Mutating a minibinder against a DapH/DapD/GlmU-related protein

The target is a DapH/DapD/GlmU-related protein from Bacteroides, possibly a single domain of it. The site spans a helix, the loop and strand that follow, and neighboring strands and loops.

Target sequence: MNFALSQSGNKMRTTIFEKIVEKKGSVPTLIHPSANVFKYTQLGRRVVVHMNTVVHPDVTVGDNTVLSYNVSVTHSTHIGKNCYLAFGAMLGAYTIVEDFVFIGIGAIEISGKVDSIGTFASVGAGAVVTKSVASYKCVAGNPAKLIKTLK

Starting minibinder, 90 residues: GLPEFTDEEIEKLEDLIKDKLGGDNVTVDVEQDGNKITITVDRDGEEEKFPIVFTDDPEDDDTIRQLFSEELLDIIVDIEEFIVNVLENK

Backbone model:
Amino acid sequence: MNFALSQSGNKMRTTIFEKIVEKKGSVPTLIHPSANVFKYTQLGRRVVVHMNTVVHPDVTVGDNTVLSYNVSVTHSTHIGKNCYLAFGAMLGAYTIVEDFVFIGIGAIEISGKVDSIGTFASVGAGAVVTKSVASYKCVAGNPAKLIKTLK
Amino acid sequence: GLPEFTDEEIEKLEDLIKDKLGGDNVTVDVEQDGNKITITVDRDGEEEKFPIVFTDDPEDDDTIRQLFSEELLDIIVDIEEFIVNVLENK
């Protein structure tokens, strides 16, 4: 399991973004032409939305967050800053994903059962998240269970 | 203000981008105009521009959305890292 390495990539990208901002730089939000970003959804600065990703209505996405290929974000979900959602990740509705969250390839968060995924949490590839994840916790499996605490 | 990139730094960035994108049909041009660095990638007549703007005037802040090919999206962090490294060494 390489959750720490995935959060390491998140940290590196964030460090680079912060240095650009320190030098008063601005990098636009970038959206692949095949991605669908629906009504009333708000994207921050330096958001990347890769091909075939669908962001449903009334979603918010914080600065420097990356939504990789084939990601689905269901309506009324908030995604914080400096997050990474890997290939095929699927988030349910009405979820608060806090800052610095990593969501692994093909992970699924079940609508109606999860209120939040806390800051610096990591969700392993293929995990099925059926309850909220506390900050700094790494979860994996189906159903997802705690495998490590980062702090 | 933004320090001027030397011709050598510009060429190295162009080479980095071309190497990452691959293919003999890719041309890359990097231009600095004051506080703005614009990277232009052309593949078979399809041109994409990626601006980075350095300013403390919020009206000049380039936060608008742009649509890019997936190839350019995959290397953006590498481009940004190069630029940051150049700026830190000046």

All structures and binding effects described here are computed, and none has been measured. Each trial mutates the best binder so far, called the baseline, and is compared with it.

Trial 1 changes valine 77 to glutamate in the binder's second helix, where valine rests against target Arg13. The mutant scores about level with the baseline and is not kept. Glutamate also touches Arg13, but despite the opposite charges, no salt bridge appears.

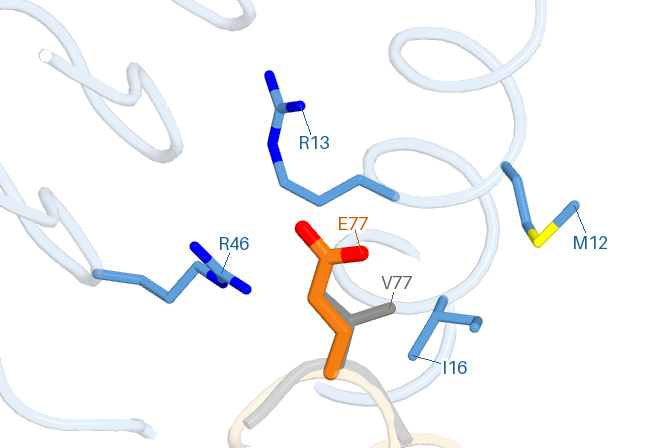
Valine 77 to glutamate near target Arg13 and Ile16, with the old side chain gray, the new one orange and target residues blue. In every panel, a dashed line is a polar contact in that particular model; only those that persist from model to model count as bonds in the text.

Trial 2 changes phenylalanine 54 to leucine. This loop residue lies against target Lys23, Lys24 and Gly25. By the model, the mutant is far less likely to bind, and it is discarded. No reliable pose emerges. A broad, flat ring probably covers this stretch of backbone and lysine carbons better than a smaller, branched side chain can.

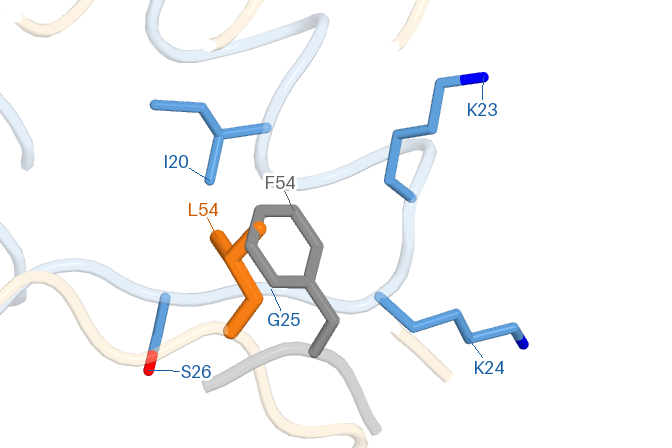
Phenylalanine 54 to leucine beside target Lys23, Lys24 and Gly25.

Trial 3 combines phenylalanine 50 to leucine with aspartate 61 to glutamate. Phe50, in the binder's third strand, contacts target Val27, Pro28 and Leu30, while Asp61, in a loop, hydrogen-bonds to target Ser26 and forms a salt bridge with Arg45. The pair is predicted to improve binding and becomes the baseline. Leu50 retains only Pro28, Glu61 preserves the aspartate's interactions, and binder Phe68 gains a backbone hydrogen bond to target Ile31. The binder's fourth strand may now sit better, though neither mutation can be credited alone.

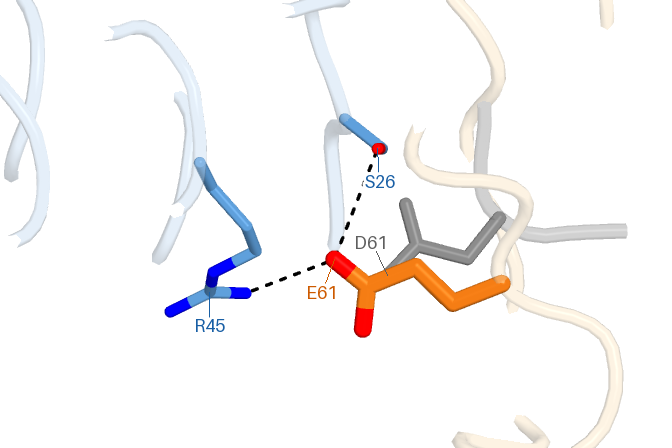
Aspartate 61 to glutamate with target Ser26 and Arg45.

Trial 4 changes phenylalanine 54 to glycine and glutamate 70 to lysine. Phe54 now touches target Lys23 and Gly25. Glu70, also in a loop, contacts target His32 and hydrogen-bonds to His50, Tyr69 and the Met51 backbone. The design scores far below the baseline and is dropped. Its placement is uncertain. Losing the ring could suffice, although lysine also cannot accept hydrogen bonds as glutamate does.

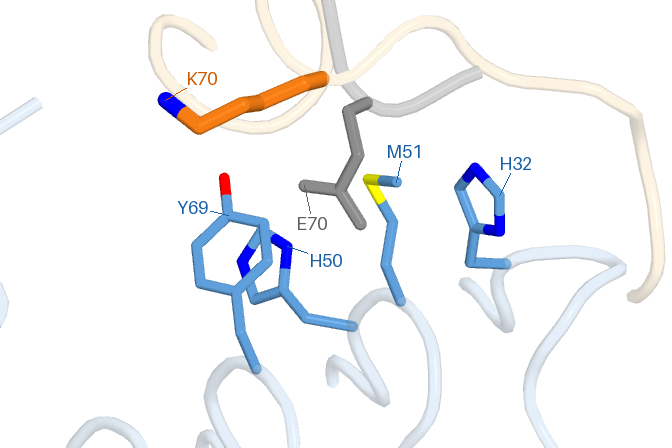
Glutamate 70 to lysine near target His32, His50, Met51 and Tyr69.

Trial 5 pairs phenylalanine 54 to asparagine with leucine 73 to histidine. Phe54 covers target Lys23 and Gly25, and the loop residue Leu73 nestles among target Leu30, His32, Val48 and His50. These mutations are predicted to destabilize the complex severely and are not retained. The model finds no dependable arrangement. Both replace nonpolar side chains with polar ones, which may be costly to bury, but their effects cannot be separated.

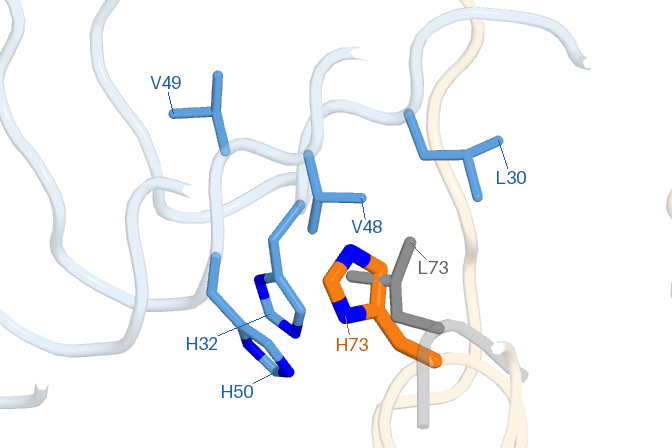
Leucine 73 to histidine among target Leu30, His32, Val48 and His50.

Trial 6 changes leucine 73 to methionine, at the same cluster of target Leu30, His32, Val48 and His50. The mutant scores below the baseline, so leucine stays. Methionine reaches Ile31 but leaves Val48, and binder Glu61 loses its salt bridge to target Arg45. A flexible, unbranched chain may fill this hollow less snugly.

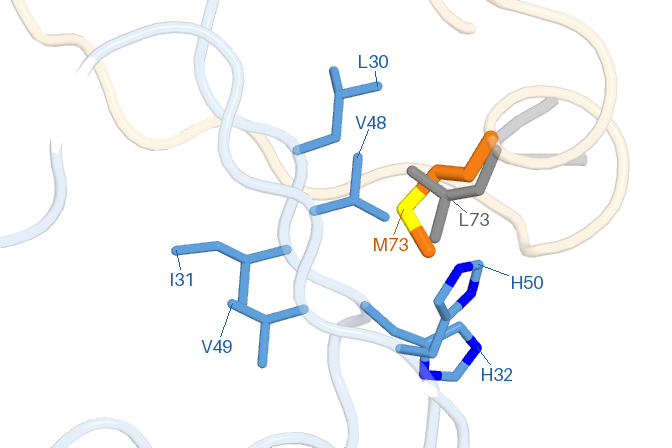
Leucine 73 to methionine near target Leu30, Ile31, His32, Val48 and His50.

Trial 7 changes isoleucine 64 to glutamate, at a loop position whose backbone hydrogen-bonds to target Thr29. The model makes this design far more likely to bind, and it becomes the baseline. Glu64 only grazes target Pro28 and Thr29, and the hydrogen bond is gone, so the contacts do not explain the gain. Possibly a charged side chain suits a position that has little to pack against.

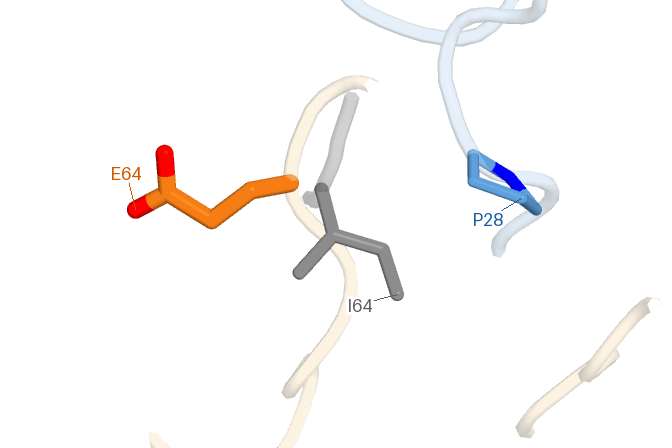
Isoleucine 64 to glutamate near target Pro28.

Trial 8 makes two loop mutations, threonine 55 to valine and arginine 65 to proline. Thr55 forms a backbone hydrogen bond with target Lys24, and Arg65 lies across target Thr29, Ile31 and Leu43. Together they are predicted to impair binding, and the baseline stands. Val55 keeps the backbone bond, whereas Pro65 touches only Thr29. Proline's short reach and rigid backbone are plausible causes, but valine may contribute.

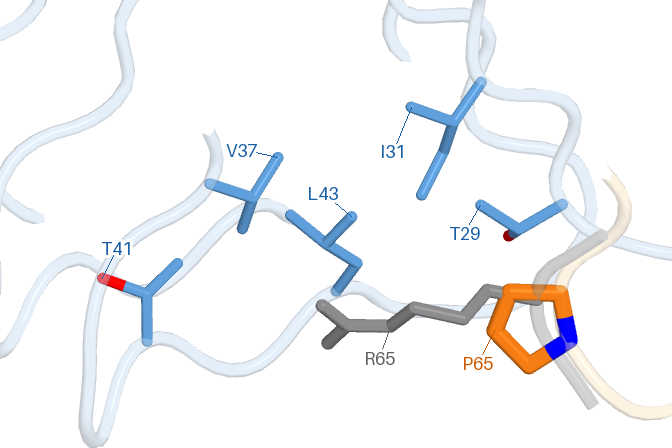
Arginine 65 to proline near target Thr29, Ile31 and Leu43.

Trial 9 tests leucine 73 to methionine on the current baseline, where leucine still meets target Leu30, His32, Val48 and His50. The mutation is predicted to destabilize the complex and is set aside. This time methionine keeps all those neighbors and adds Ile31, while binder Ile76 loses target Leu30. The repeated result suggests that leucine's shape matters more than reaching extra residues.

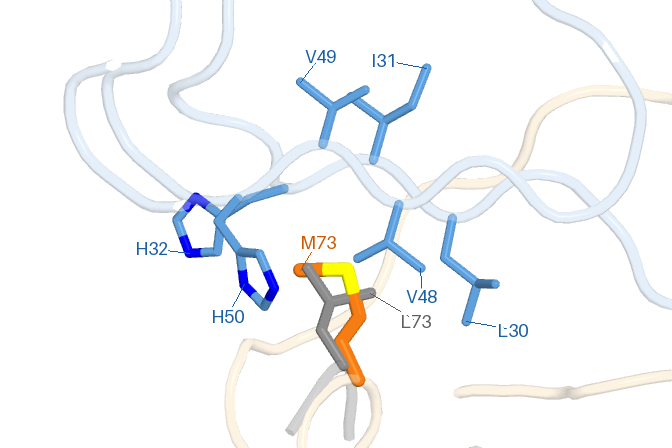
Leucine 73 to methionine among target Leu30, Ile31, His32, Val48 and His50.

Trial 10 changes isoleucine 52 to glycine in the third strand, where isoleucine presses on target Val27. The mutant is much less likely to bind, by the model, and is rejected. Gly52 merely brushes target Ser26. Binder Val53 loses its backbone hydrogen bond to Ser26, and binder Phe54 leaves target Lys23. Isoleucine probably both supplies a hydrophobic contact and steadies the strand for its neighbors.

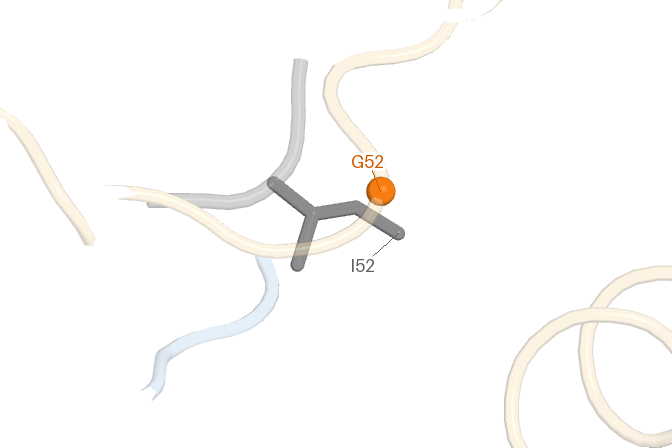
Isoleucine 52 to glycine, with the old binder laid onto the new pose and no target residue close enough to draw.

Trial 11 combines phenylalanine 68 to tryptophan with glutamate 70 to aspartate. Phe68, in the fourth strand, touches target Pro28 and Leu30 and makes a backbone bond to Ile31. Glu70 hydrogen-bonds to target His50, Tyr69 and the Met51 backbone. The pair scores below the baseline and is not carried forward. Trp68 loses Pro28, and the shorter Asp70 loses the hydrogen bond to Tyr69. This trial alone cannot assign the cost.

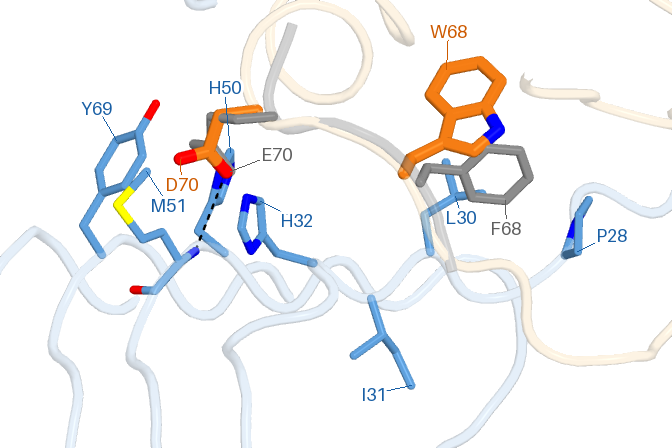
Phenylalanine 68 to tryptophan and glutamate 70 to aspartate near target Pro28, Leu30, His50 and Tyr69.

Trial 12 changes proline 51 to tyrosine, at a third-strand position resting on target Pro28. Binding is predicted to be greatly impaired, so proline remains. Tyrosine makes only glancing contact with target Ser26 and Pro28. Proline's compact ring may provide a close fit and a backbone shape that tyrosine cannot reproduce.

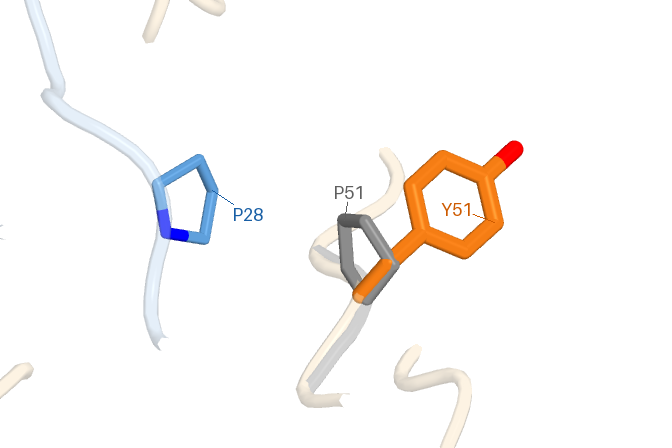
Proline 51 to tyrosine beside target Pro28.

Trial 13 changes phenylalanine 68 to tryptophan by itself, replacing the ring that meets target Pro28 and Leu30. The mutant scores far below the baseline and is discarded. Tryptophan keeps Leu30 and the backbone bond to Ile31 but loses Pro28, perhaps because its larger, rigid ring fits poorly there. The milder decline in trial 11 suggests that Asp70 partly offset this mutation.

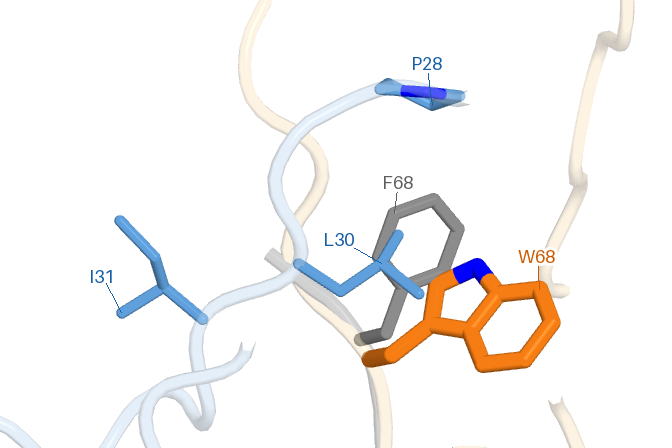
Phenylalanine 68 to tryptophan near target Pro28, Leu30 and Ile31.

Trial 14 joins phenylalanine 54 to leucine with glutamate 61 to glutamine. Phe54 contacts target Lys23 and Gly25, while Glu61 touches target Ser26 and pairs with Arg45. A large destabilization is predicted, and both mutations are dropped. No trustworthy pose results. Neutral glutamine cannot form a salt bridge, but Leu54 alone had a similar effect in trial 2, so the charge's importance remains unknown.

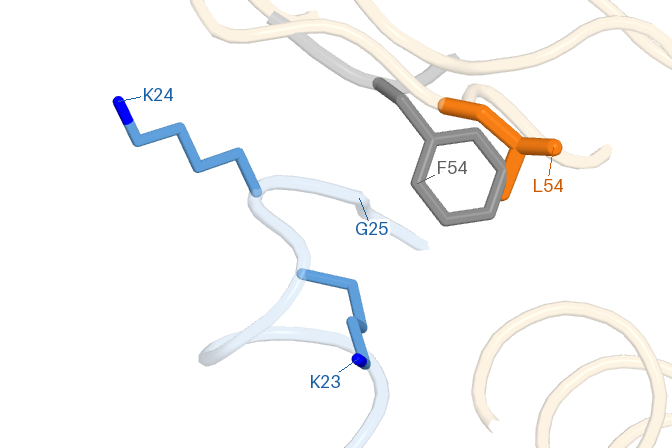
Phenylalanine 54 to leucine beside target Lys23, Lys24 and Gly25.

Trial 15 changes phenylalanine 68 to arginine, at the position touching target Pro28 and Leu30 and backbone-bonded to Ile31. The mutation is predicted to stabilize the complex and enters the baseline. Arginine lies against target Pro33 and hydrogen-bonds to its backbone. Binder Arg65 trades its packing contacts for a backbone bond to target Thr29, and binder Glu64 settles on Pro28. The strand appears to realign, with binder Leu67 now covering Pro28 and Leu30. Long, polar arginine may favor this arrangement, whereas tryptophan stays at the old site.

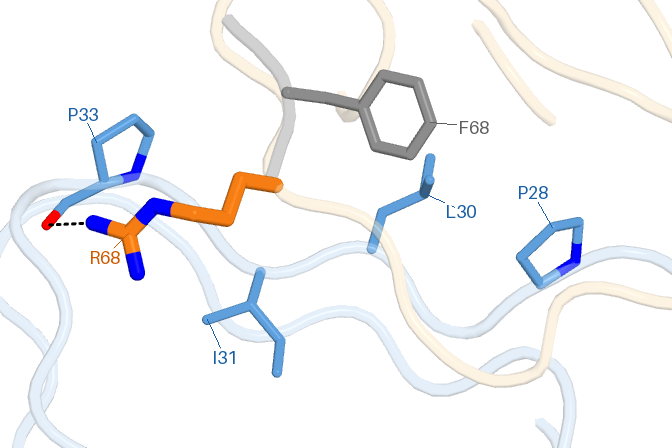
Phenylalanine 68 to arginine with target Pro28, Leu30, Ile31 and Pro33.

Trial 16 changes glutamate 80 to tyrosine. This second-helix residue touches target Ile20 and Val27 and forms a salt bridge with Arg46. The model rates the mutant far less likely to bind, and glutamate stays. Tyrosine keeps the nonpolar contacts and adds target Phe17, but the salt bridge disappears. Extra hydrophobic contact apparently cannot replace the charge pair.

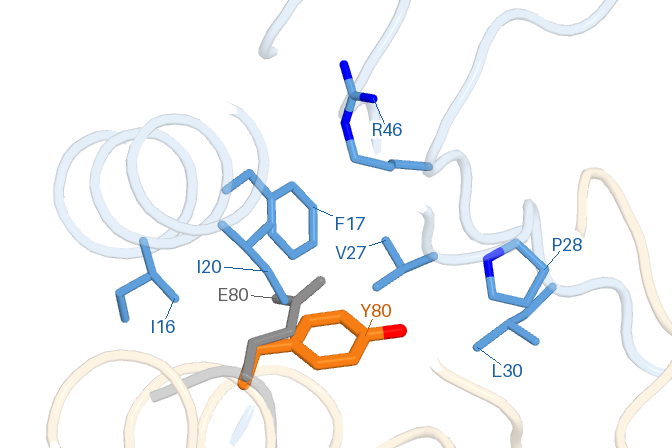
Glutamate 80 to tyrosine near target Phe17, Ile20, Val27 and Arg46.

Trial 17 combines isoleucine 52 to methionine with glutamate 80 to glutamine. Ile52 rests on target Val27, and Glu80 contacts Ile20 and Val27 while pairing with Arg46. The design scores far below the baseline and is not adopted. The binder shifts, Met52 reaches Ile20 as well as Val27, and Gln80 lacks the salt bridge. That loss echoes trial 16, although removing the branched isoleucine could also be responsible.

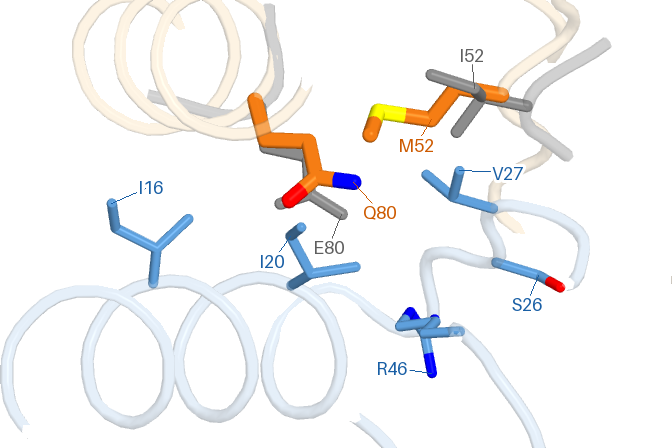
Isoleucine 52 to methionine and glutamate 80 to glutamine near target Ile20, Val27 and Arg46.

Trial 18 changes leucine 67 to valine in the fourth strand. Leucine covers target Pro28 and Leu30, and its backbone bonds to Thr29 and Ile31. The mutation is predicted to impair binding sharply and is rejected. Valine retains Leu30 and Ile31 but loses Pro28 and the Thr29 bond. It is probably too short to span the patch and hold the strands together.

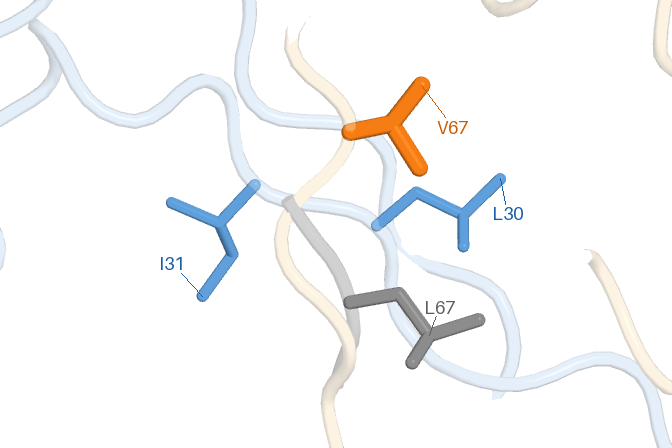
Leucine 67 to valine near target Leu30 and Ile31, with the old binder laid onto the new pose.

The best design comes from trial 15 and carries phenylalanine 50 to leucine, aspartate 61 to glutamate, isoleucine 64 to glutamate and phenylalanine 68 to arginine. It scores far above the starting design, and its interface is predicted with confidence.

Final sequence: GLPEFTDEEIEKLEDLIKDKLGGDNVTVDVEQDGNKITITVDRDGEEEKLPIVFTDDPEDEDTERQLRSEELLDIIVDIEEFIVNVLENK

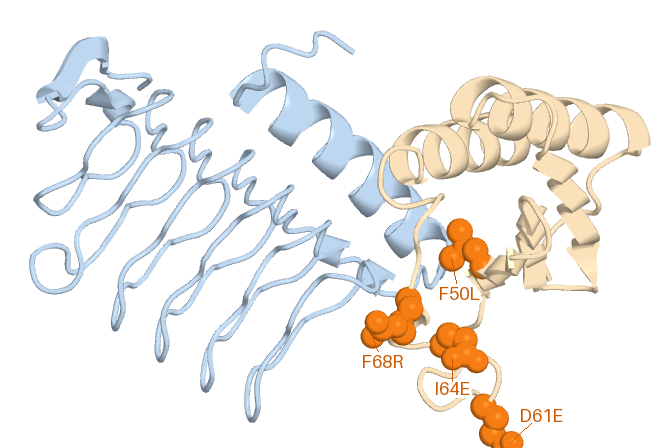
The whole final complex, with the target pale blue, the binder pale orange and side chains that differ from the start as orange spheres.

The predictions favor a binder that follows the target's backbone, hydrogen-bonding to Lys24 and Ser26 through binder residues 55 and 53, and to Thr29 and Ile31 through residues 65, 67 and 69. Closely fitted nonpolar side chains accompany these bonds: Phe54 over target Lys23 to Gly25, Ile52 on Val27, Leu67 across Pro28 and Leu30, and Leu73 among Leu30, His32, Val48 and His50. Proline is preferred to tyrosine at binder position 51.

Around this core, the model favors charged binder residues: glutamate at 64, arginine at 68 reaching target Pro33, and glutamate at 80 paired with target Arg46. Binder Asp74 also hydrogen-bonds to target His50 and Tyr69, and Glu88 pairs with target Lys19, though neither was tested. The predictions argue against removing the ring at 54, shortening 52 or 67, placing methionine at 73 or tryptophan at 68, and giving up the negative charge at 80.